Side-chain changes in a nanobody against a HesB-like protein

The site on this HesB-like protein from Desulfobacteraceae posed a mixed chemical problem. Hydrophobic strand residues lay alongside a helix end and loops rich in amides and charges, so a binder had to cover nonpolar surface without burying polar groups unpaired. All structures and binding outcomes here came from a predictive model, not from experiment.

Target sequence: MITVSKSAQEQVSAYFKNNQQDPQPIRIFVTSTCSGQSLSMALDKVTPEDSVFTHEGVDYIMETSLLEQAKPVEVEYTGTGFNITSKLELAGGCGSCGSSGSCCE

Starting nanobody: QVQLVESGGGLVQPGGSLRLSCAASGFTFEYYAMNWVRQPPGKGLEWVSDINSKGGRATYVDSVEGRFTIIRDNDKKMVYLQMTSLKTEDTAVYYCAKDLSFLRPGAYEHEGQGTQVTVSS

Co-folded model of the target and the binder:
């Protein structure tokens, strides 16, 4: 299950309105950075492998197999960015960056 | 994976014109607004222009307003920057960038090597 806070829905709606753009699906996915893995969002097309959850006319999608591991997923907007929480256990930061210790300094 | 490949830069004299190109792949290009940003020698990145996903709305930094035009072609997955009346102050490496403002206000992401524009007599 993907839930989206009212503040997050308002920010997404404002974005599409300001860009004179019809609402497009928003994919929630795992991304990797030097600081580790996290959940992020991107505009993308729906595929048969996705589960779709609609809030205020905007589709929020996630690969079904990932959603089963991550549910419940919550999307909130903090005023400076989105915060996505889930039950997914994500790989840690510097210890998983590779064989170099420089990420952690 | 997002790829943005800039081209079309070069050496021109003040008052000259150039058209920059950006080829995009690895994302649903037509869903995103796009930006041009530049990095003058020895300085940080400076936002230049943006265009919305459908191409109907464009904005520019004041210093280039009236001289630069951003255009997109969603069928070809291309963004262009038509530059006219170039000044020495326009000398920079130019990057196109995917708009991320739906995630964070004012955010964008550039991935390419950029294209050098040098305006010198």
């Amino acid at each position: 299950m993907i839930t989206v806070s009212k503040s997050a829905q308002e920010q997404v709606s404002a974005y599409f309105k300001n860009n004179q753009q019809d609402p497009q699906p928003i994919r929630i996915f795992v991304t990797s950075t030097c600081s580790g893995q996290s959940l992020s969002m991107a505009l993308d097309k729906v595929t048969p492998e996705d589960s779709v959850f609609t809030h205020e006319g905007v589709d929020y999608i996630m690969e079904t197999s990932l959603l089963e591991q991550a549910k419940p997923v919550e999307v909130e907007y903090t005023g400076t960015g989105f915060n996505i929480t889930s039950k997914l256990e994500l790989a840690g930061g510097c210890g998983s960056c590779g064989s170099s210790g420089s990420c952690c300094e | 994976q997002v790829q943005l490949v800039e081209s079309g830069g070069g050496l021109v004299q003040p008052g000259g014109s150039l058209r920059l190109s950006c080829a995009a792949s690895g994302f649903t290009f037509e869903y995103y607004a796009m930006n041009w940003v530049r990095q003058p020698p020895g300085k940080g990145l400076e936002w230049v222009s943006d265009i919305n996903s459908k191409g109907g709305r464009a904005t520019y930094v004041d210093s280039v307003e009236g001289r630069f035009t951003i255009i997109r072609d969603n069928d070809k997955k291309m963004v262009y920057l038509q530059m006219t009346s170039l000044k020495t102050e326009d000398t920079a490496v130019y990057y196109c960038a995917k708009d991320l403002s739906f995630l964070r206000p004012g955010a964008y992401e550039h991935e390419g090597q950029g294209t050098q524009v040098t305006v010198s007599s």

Numbering is sequential along each chain and follows no antibody scheme. In the starting nanobody, CDR1 lay against target Gln24, Pro25 and Leu43 through Lys45. CDR2 met the polar target stretch from Asn18 to Asp22, and CDR3 placed Phe102 among target Tyr15, Ile26 and Met41 through Leu43. Each step modified the best design so far, the incumbent, and was compared with it.

Step 1 changed Ser53 to Ala in CDR2 and Ser101 to Pro in CDR3, giving a better predicted binder that became the incumbent. Pro101 rested against target Tyr15, which the serine had only grazed, while Ala53 kept little of the contact with target Gln21. Binder Phe102 shifted from target Tyr15 to Phe82, and binder Leu103 left target Met41. The proline ring may have suited the aromatic surface, but neither change was tested alone.

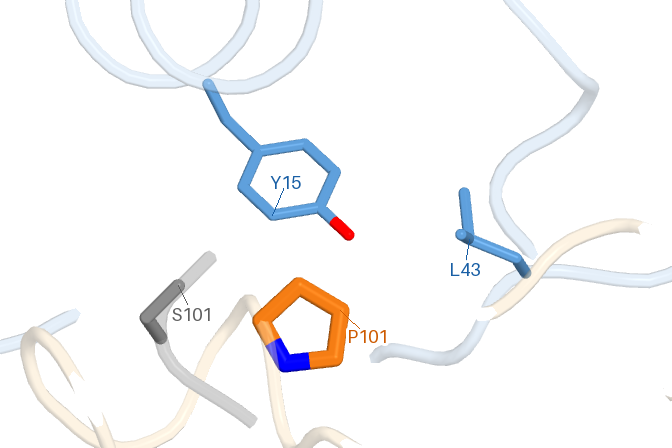
Ser101 to Pro beside target Tyr15 and Leu43, with the old side chain gray, the new one orange and target residues blue. Each close-up shows one of several predicted models, with close polar atoms joined by dashes; the text goes by what most predictions agree on, which may be fewer bonds.

In step 2, Thr28 to Pro in CDR1 made a better predicted binder and was carried forward. Threonine had hydrogen-bonded to target Asp44 and leaned on Lys45, whereas proline lay against both. Nonpolar contact or a stiffer loop plausibly outweighed the lost bond.

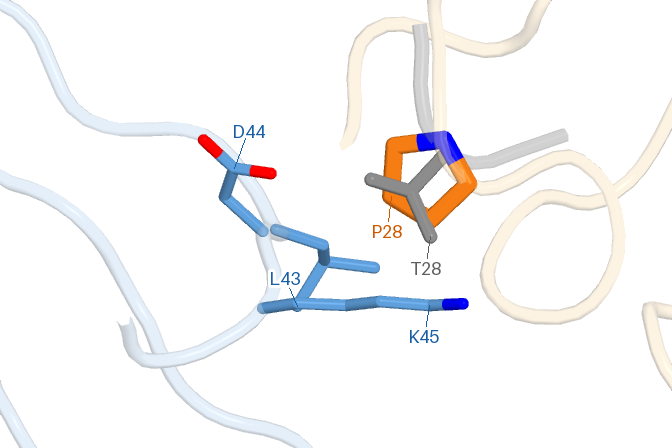
Thr28 to Pro beside target Leu43, Asp44 and Lys45.

Step 3 combined Asp99 to Leu with Leu103 to Phe in CDR3, and the result was a poorer predicted binder. Leu99 lost the aspartate's hydrogen bond to target Tyr15 and found no lasting contact. Position 103 merely traded glancing contact with target Thr80 and Gly81 for the same with Ser40 and Met41. The added hydrophobic surface apparently found little to cover, and the incumbent stayed.

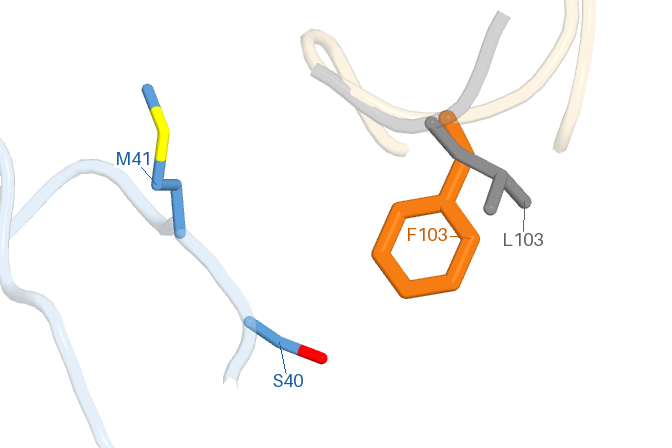
Leu103 to Phe near target Ser40 and Met41.

Tyr31 to Arg and Leu103 to Asn, in step 4, produced a far poorer predicted binder and were dropped. Binder Tyr31 had nestled among target Gln24, Pro25, Leu43, Asp44 and Lys45, with a backbone hydrogen bond to Gln21. The variant could not be placed reliably on the target. Since Leu103 had been marginal, losing the tyrosine seemed the likelier cause.

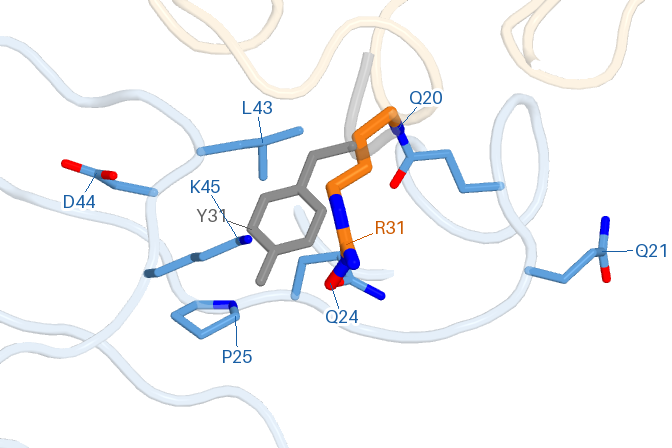
Tyr31 to Arg among target residues including Gln24, Pro25, Leu43 and Lys45.

Step 5, Gly56 to Thr in CDR2, left predicted binding about the same and was not retained. Threonine added a hydrogen bond to target Gln20 where glycine had made no lasting contact. Elsewhere, binder Pro28 lost contact with target Asp44 and binder Asp99 lost its bond to target Tyr15, perhaps offsetting any gain.

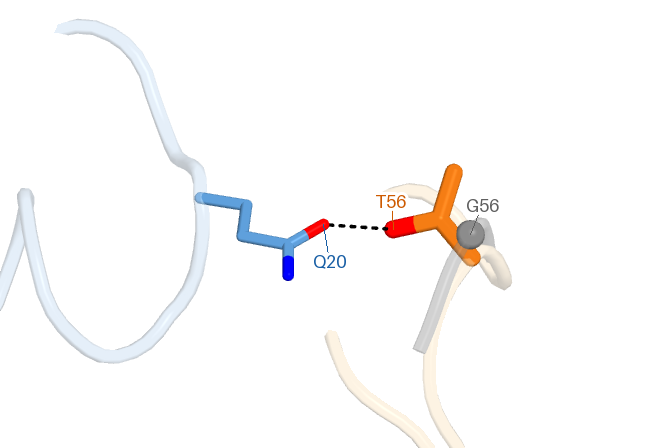
Gly56 to Thr beside target Gln20.

Step 6 changed Tyr31 to Lys and Arg57 to His, yielding a far poorer predicted binder. In the incumbent, which stayed, Tyr31 spanned the target surface around Pro25 and Leu43, and Arg57 bonded to the backbone of target Asn18. The variant had no dependable modelled position, again after a flexible cation replaced the aromatic ring.

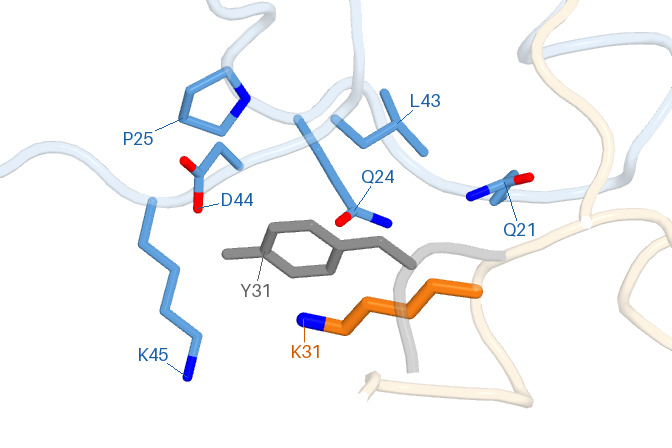
Tyr31 to Lys among target residues including Gln24, Pro25, Leu43 and Asp44.

With Asn52 to Arg and Lys54 to Asn, step 7 gave a poorer predicted binder and was set aside. Asn52 had hydrogen-bonded to the backbone of target Asn19. Arginine instead bonded to target Gln20 and the Asn18 backbone and lay along Asn19 and Gln20, while binder position 54 remained peripheral. These richer contacts did not explain the decline.

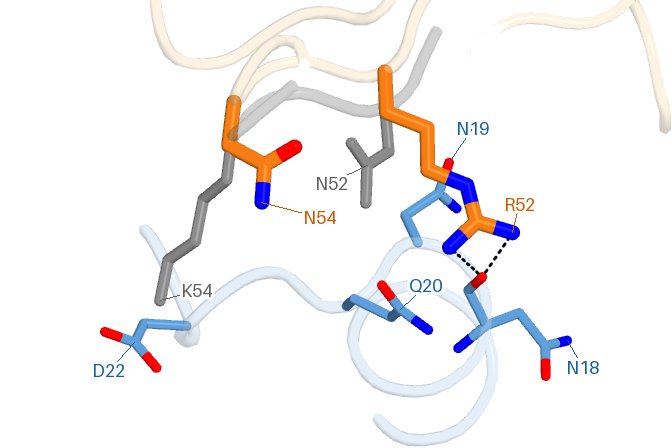
Asn52 to Arg and Lys54 to Asn near target Asn18, Asn19, Gln20 and Asp22.

Step 8 returned Pro28 to Thr and changed Leu103 to Gly, making a poorer predicted binder that was not kept. Thr28 regained its hydrogen bond to target Asp44, and Gly103 lost the faint contact with target Thr80 and Gly81. This agreed with the preference for proline in step 2, although the glycine may also have contributed.

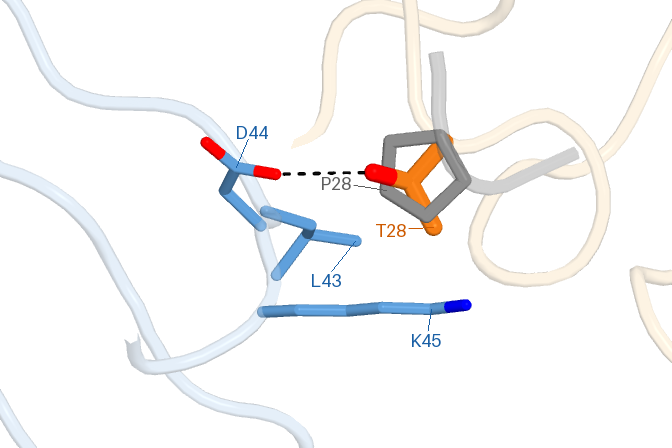
Pro28 to Thr beside target Leu43, Asp44 and Lys45.

Step 9 made the change Tyr31 to Arg alone, and the design was a far poorer predicted binder. The tyrosine's broad contact with the target loops gave way to an uncertain placement, and the incumbent stood. This change was thus sufficient for a loss like that in step 4, suggesting that a long, charged side chain could not substitute for the ring.

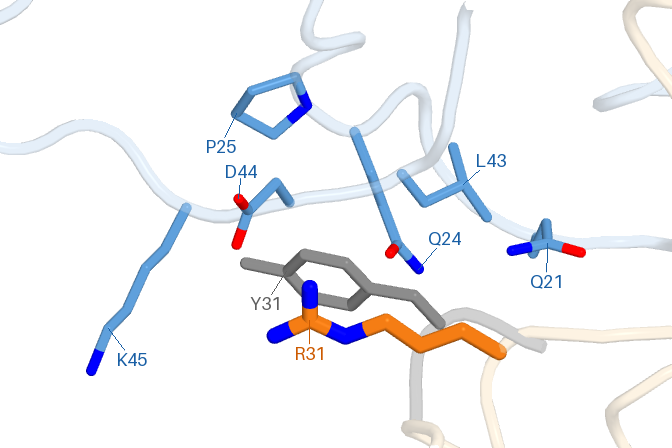
Tyr31 to Arg among target Gln21, Gln24, Pro25, Leu43, Asp44 and Lys45.

In step 10, Glu30 to Asp and Tyr32 to Phe in CDR1 gave a far poorer predicted binder and were discarded. The shorter Asp30 lost the salt bridge to target Lys45. Phe32 still lay against target Leu43 but lacked the hydroxyl to bond to its backbone, and binder Asp99 lost its bond to target Tyr15. Both seemingly conservative changes removed a polar link, though their costs could not be separated.

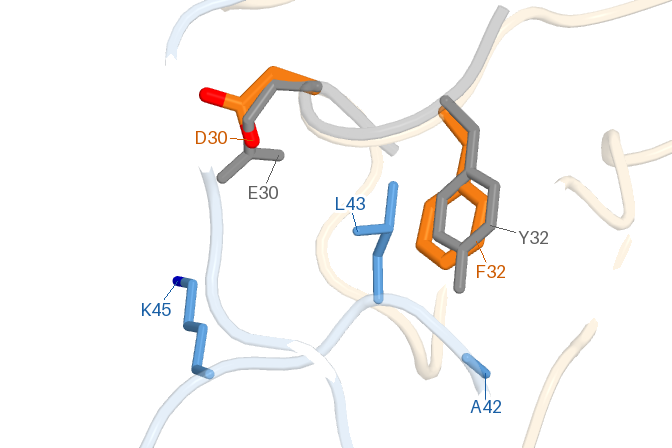
Tyr32 to Phe and Glu30 to Asp near target Ala42, Leu43 and Lys45.

Step 11 paired Gly56 to Thr with Arg57 to Leu, and this better predicted binder became the incumbent. Thr56 hydrogen-bonded to target Gln20, and Leu57 settled against that residue, giving up the arginine's bond to the target Asn18 backbone. The bond from binder Asp99 to target Tyr15 also disappeared. Because Thr56 alone had been neutral, leucine covering the glutamine's methylene groups was a plausible source of the gain.

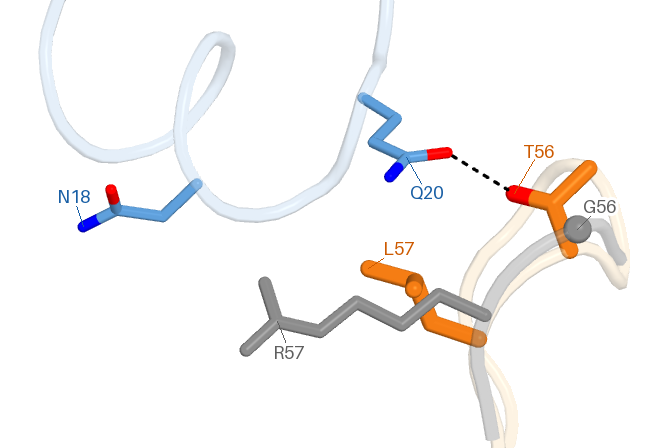
Arg57 to Leu and Gly56 to Thr beside target Asn18 and Gln20.

Lys54 to Asn and Phe102 to Ile, in step 12, resulted in a far poorer predicted binder and were dropped. Isoleucine kept target Tyr15, Ile26 and Met41 and reached Val12, but lost Leu43 and Phe82, while binder Tyr31 slipped off target Pro25. Hydrogen bonds from binder Asn54 to the target Gln20 backbone and from binder Asp99 to target Tyr15 did not compensate. The hydrophobic patch probably needed the larger, flat ring, although Asn54 had also appeared in step 7 and could have shared the blame.

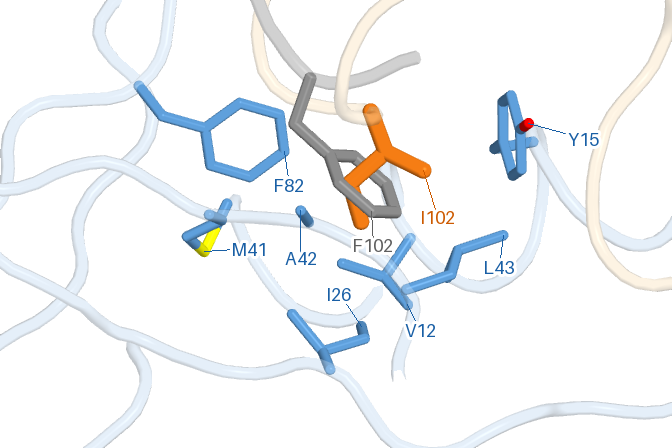
Phe102 to Ile among target residues including Val12, Tyr15, Ile26, Met41, Leu43 and Phe82.

Step 13 changed Asn52 to His and Leu57 to Tyr, giving a poorer predicted binder that was not adopted. His52 kept the bond to the target Asn19 backbone and added contact with that residue, but Tyr57 only brushed target Gln20. Binder Asp99 regained its bond to target Tyr15, and binder Tyr31 lost target Pro25. The bulkier rings may have fitted this edge less well.

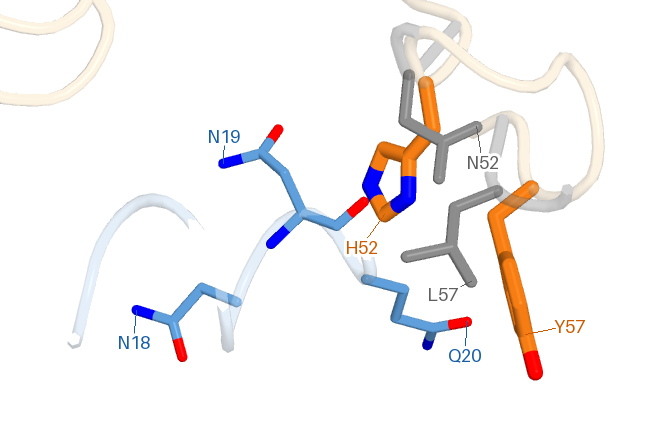
Asn52 to His and Leu57 to Tyr near target Asn18, Asn19 and Gln20.

In step 14, Tyr32 to Asn made a poorer predicted binder, so tyrosine stayed. Asparagine scarcely reached target Leu43 and made no bond to its backbone. Binder Tyr31 also lost target Pro25, and binder Pro101 lost target Leu43, suggesting that Tyr32 helped to seat its neighbours.

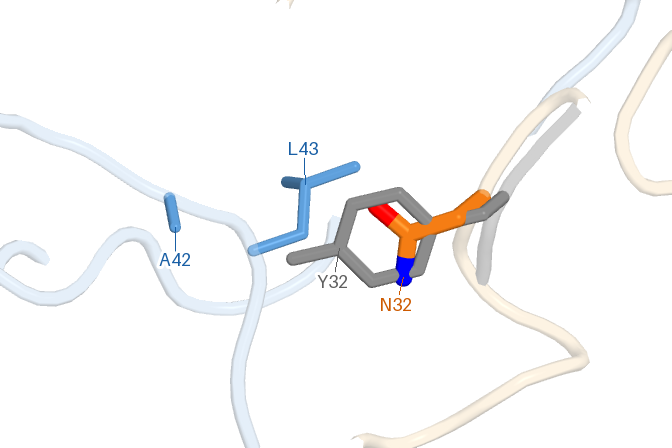
Tyr32 to Asn beside target Ala42 and Leu43.

Step 15 reverted Thr56 to Gly and gave a roughly equivalent predicted binder, leaving the incumbent in place. The hydrogen bond to target Gln20 vanished at no evident cost. Together with step 5, this assigned the gain in step 11 to Leu57.

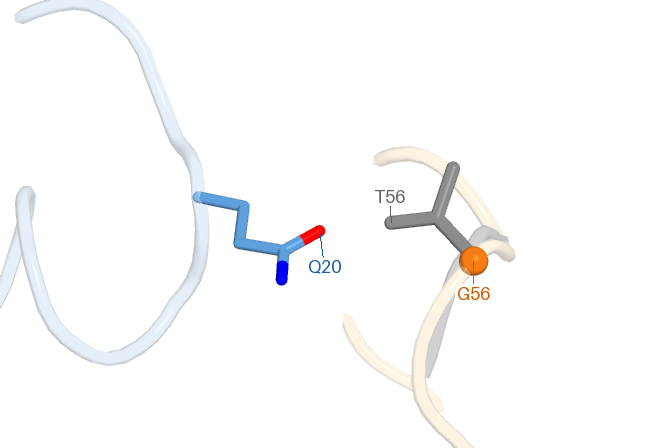
Thr56 to Gly beside target Gln20.

Step 16 combined Ala53 to Lys with Thr56 to Ser, producing a far poorer predicted binder that was discarded. Ala53 had sat just within reach of target Gln21 and Thr56 had bonded to target Gln20, but the variant had no reliable placement. Since position 56 tolerated glycine, the long, charged Lys53 was the likelier cause.

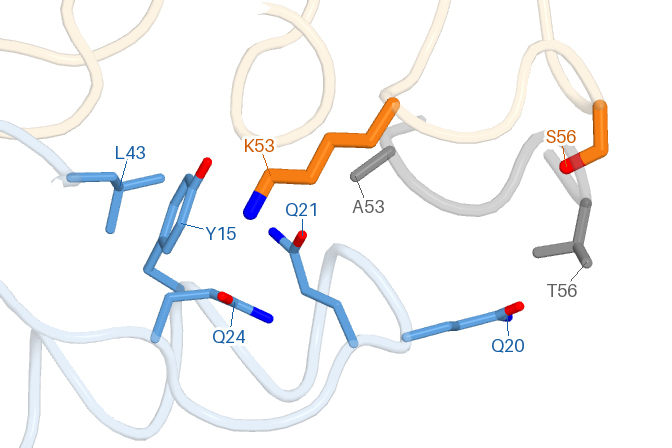
Ala53 to Lys and Thr56 to Ser with target Tyr15, Gln20, Gln21, Gln24 and Leu43.

The best design overall came from step 11 and was a far better predicted binder than the start, with a confidently modelled interface. It carried Thr28 to Pro, Ser53 to Ala, Gly56 to Thr, Arg57 to Leu and Ser101 to Pro.

Final nanobody: QVQLVESGGGLVQPGGSLRLSCAASGFPFEYYAMNWVRQPPGKGLEWVSDINAKGTLATYVDSVEGRFTIIRDNDKKMVYLQMTSLKTEDTAVYYCAKDLPFLRPGAYEHEGQGTQVTVSS

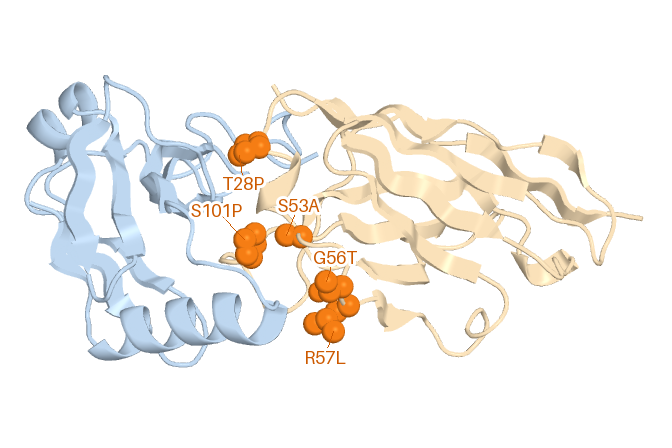
The final complex, with the target pale blue, the binder pale orange and side chains that differ from the start as orange spheres.

The predictions favored a binder built on aromatic side chains: Tyr31 against target Gln24, Pro25 and Leu43 through Lys45, Tyr32 bonding to the target Leu43 backbone, and Phe102 in the hydrophobic patch around target Ile26, Met41 and Phe82. Around these, they favored proline at binder position 28 and leucine at 57 against target Gln20. Paired changes gave less certain support to binder Pro101, a small residue at 53, asparagine at 52, and a glutamate at 30 long enough to reach target Lys45. Position 56 accepted glycine or threonine. The predictions disfavored cations at 31 and probably 53, smaller replacements for the aromatic residues, and trading close nonpolar contact for extra hydrogen bonds at the rim.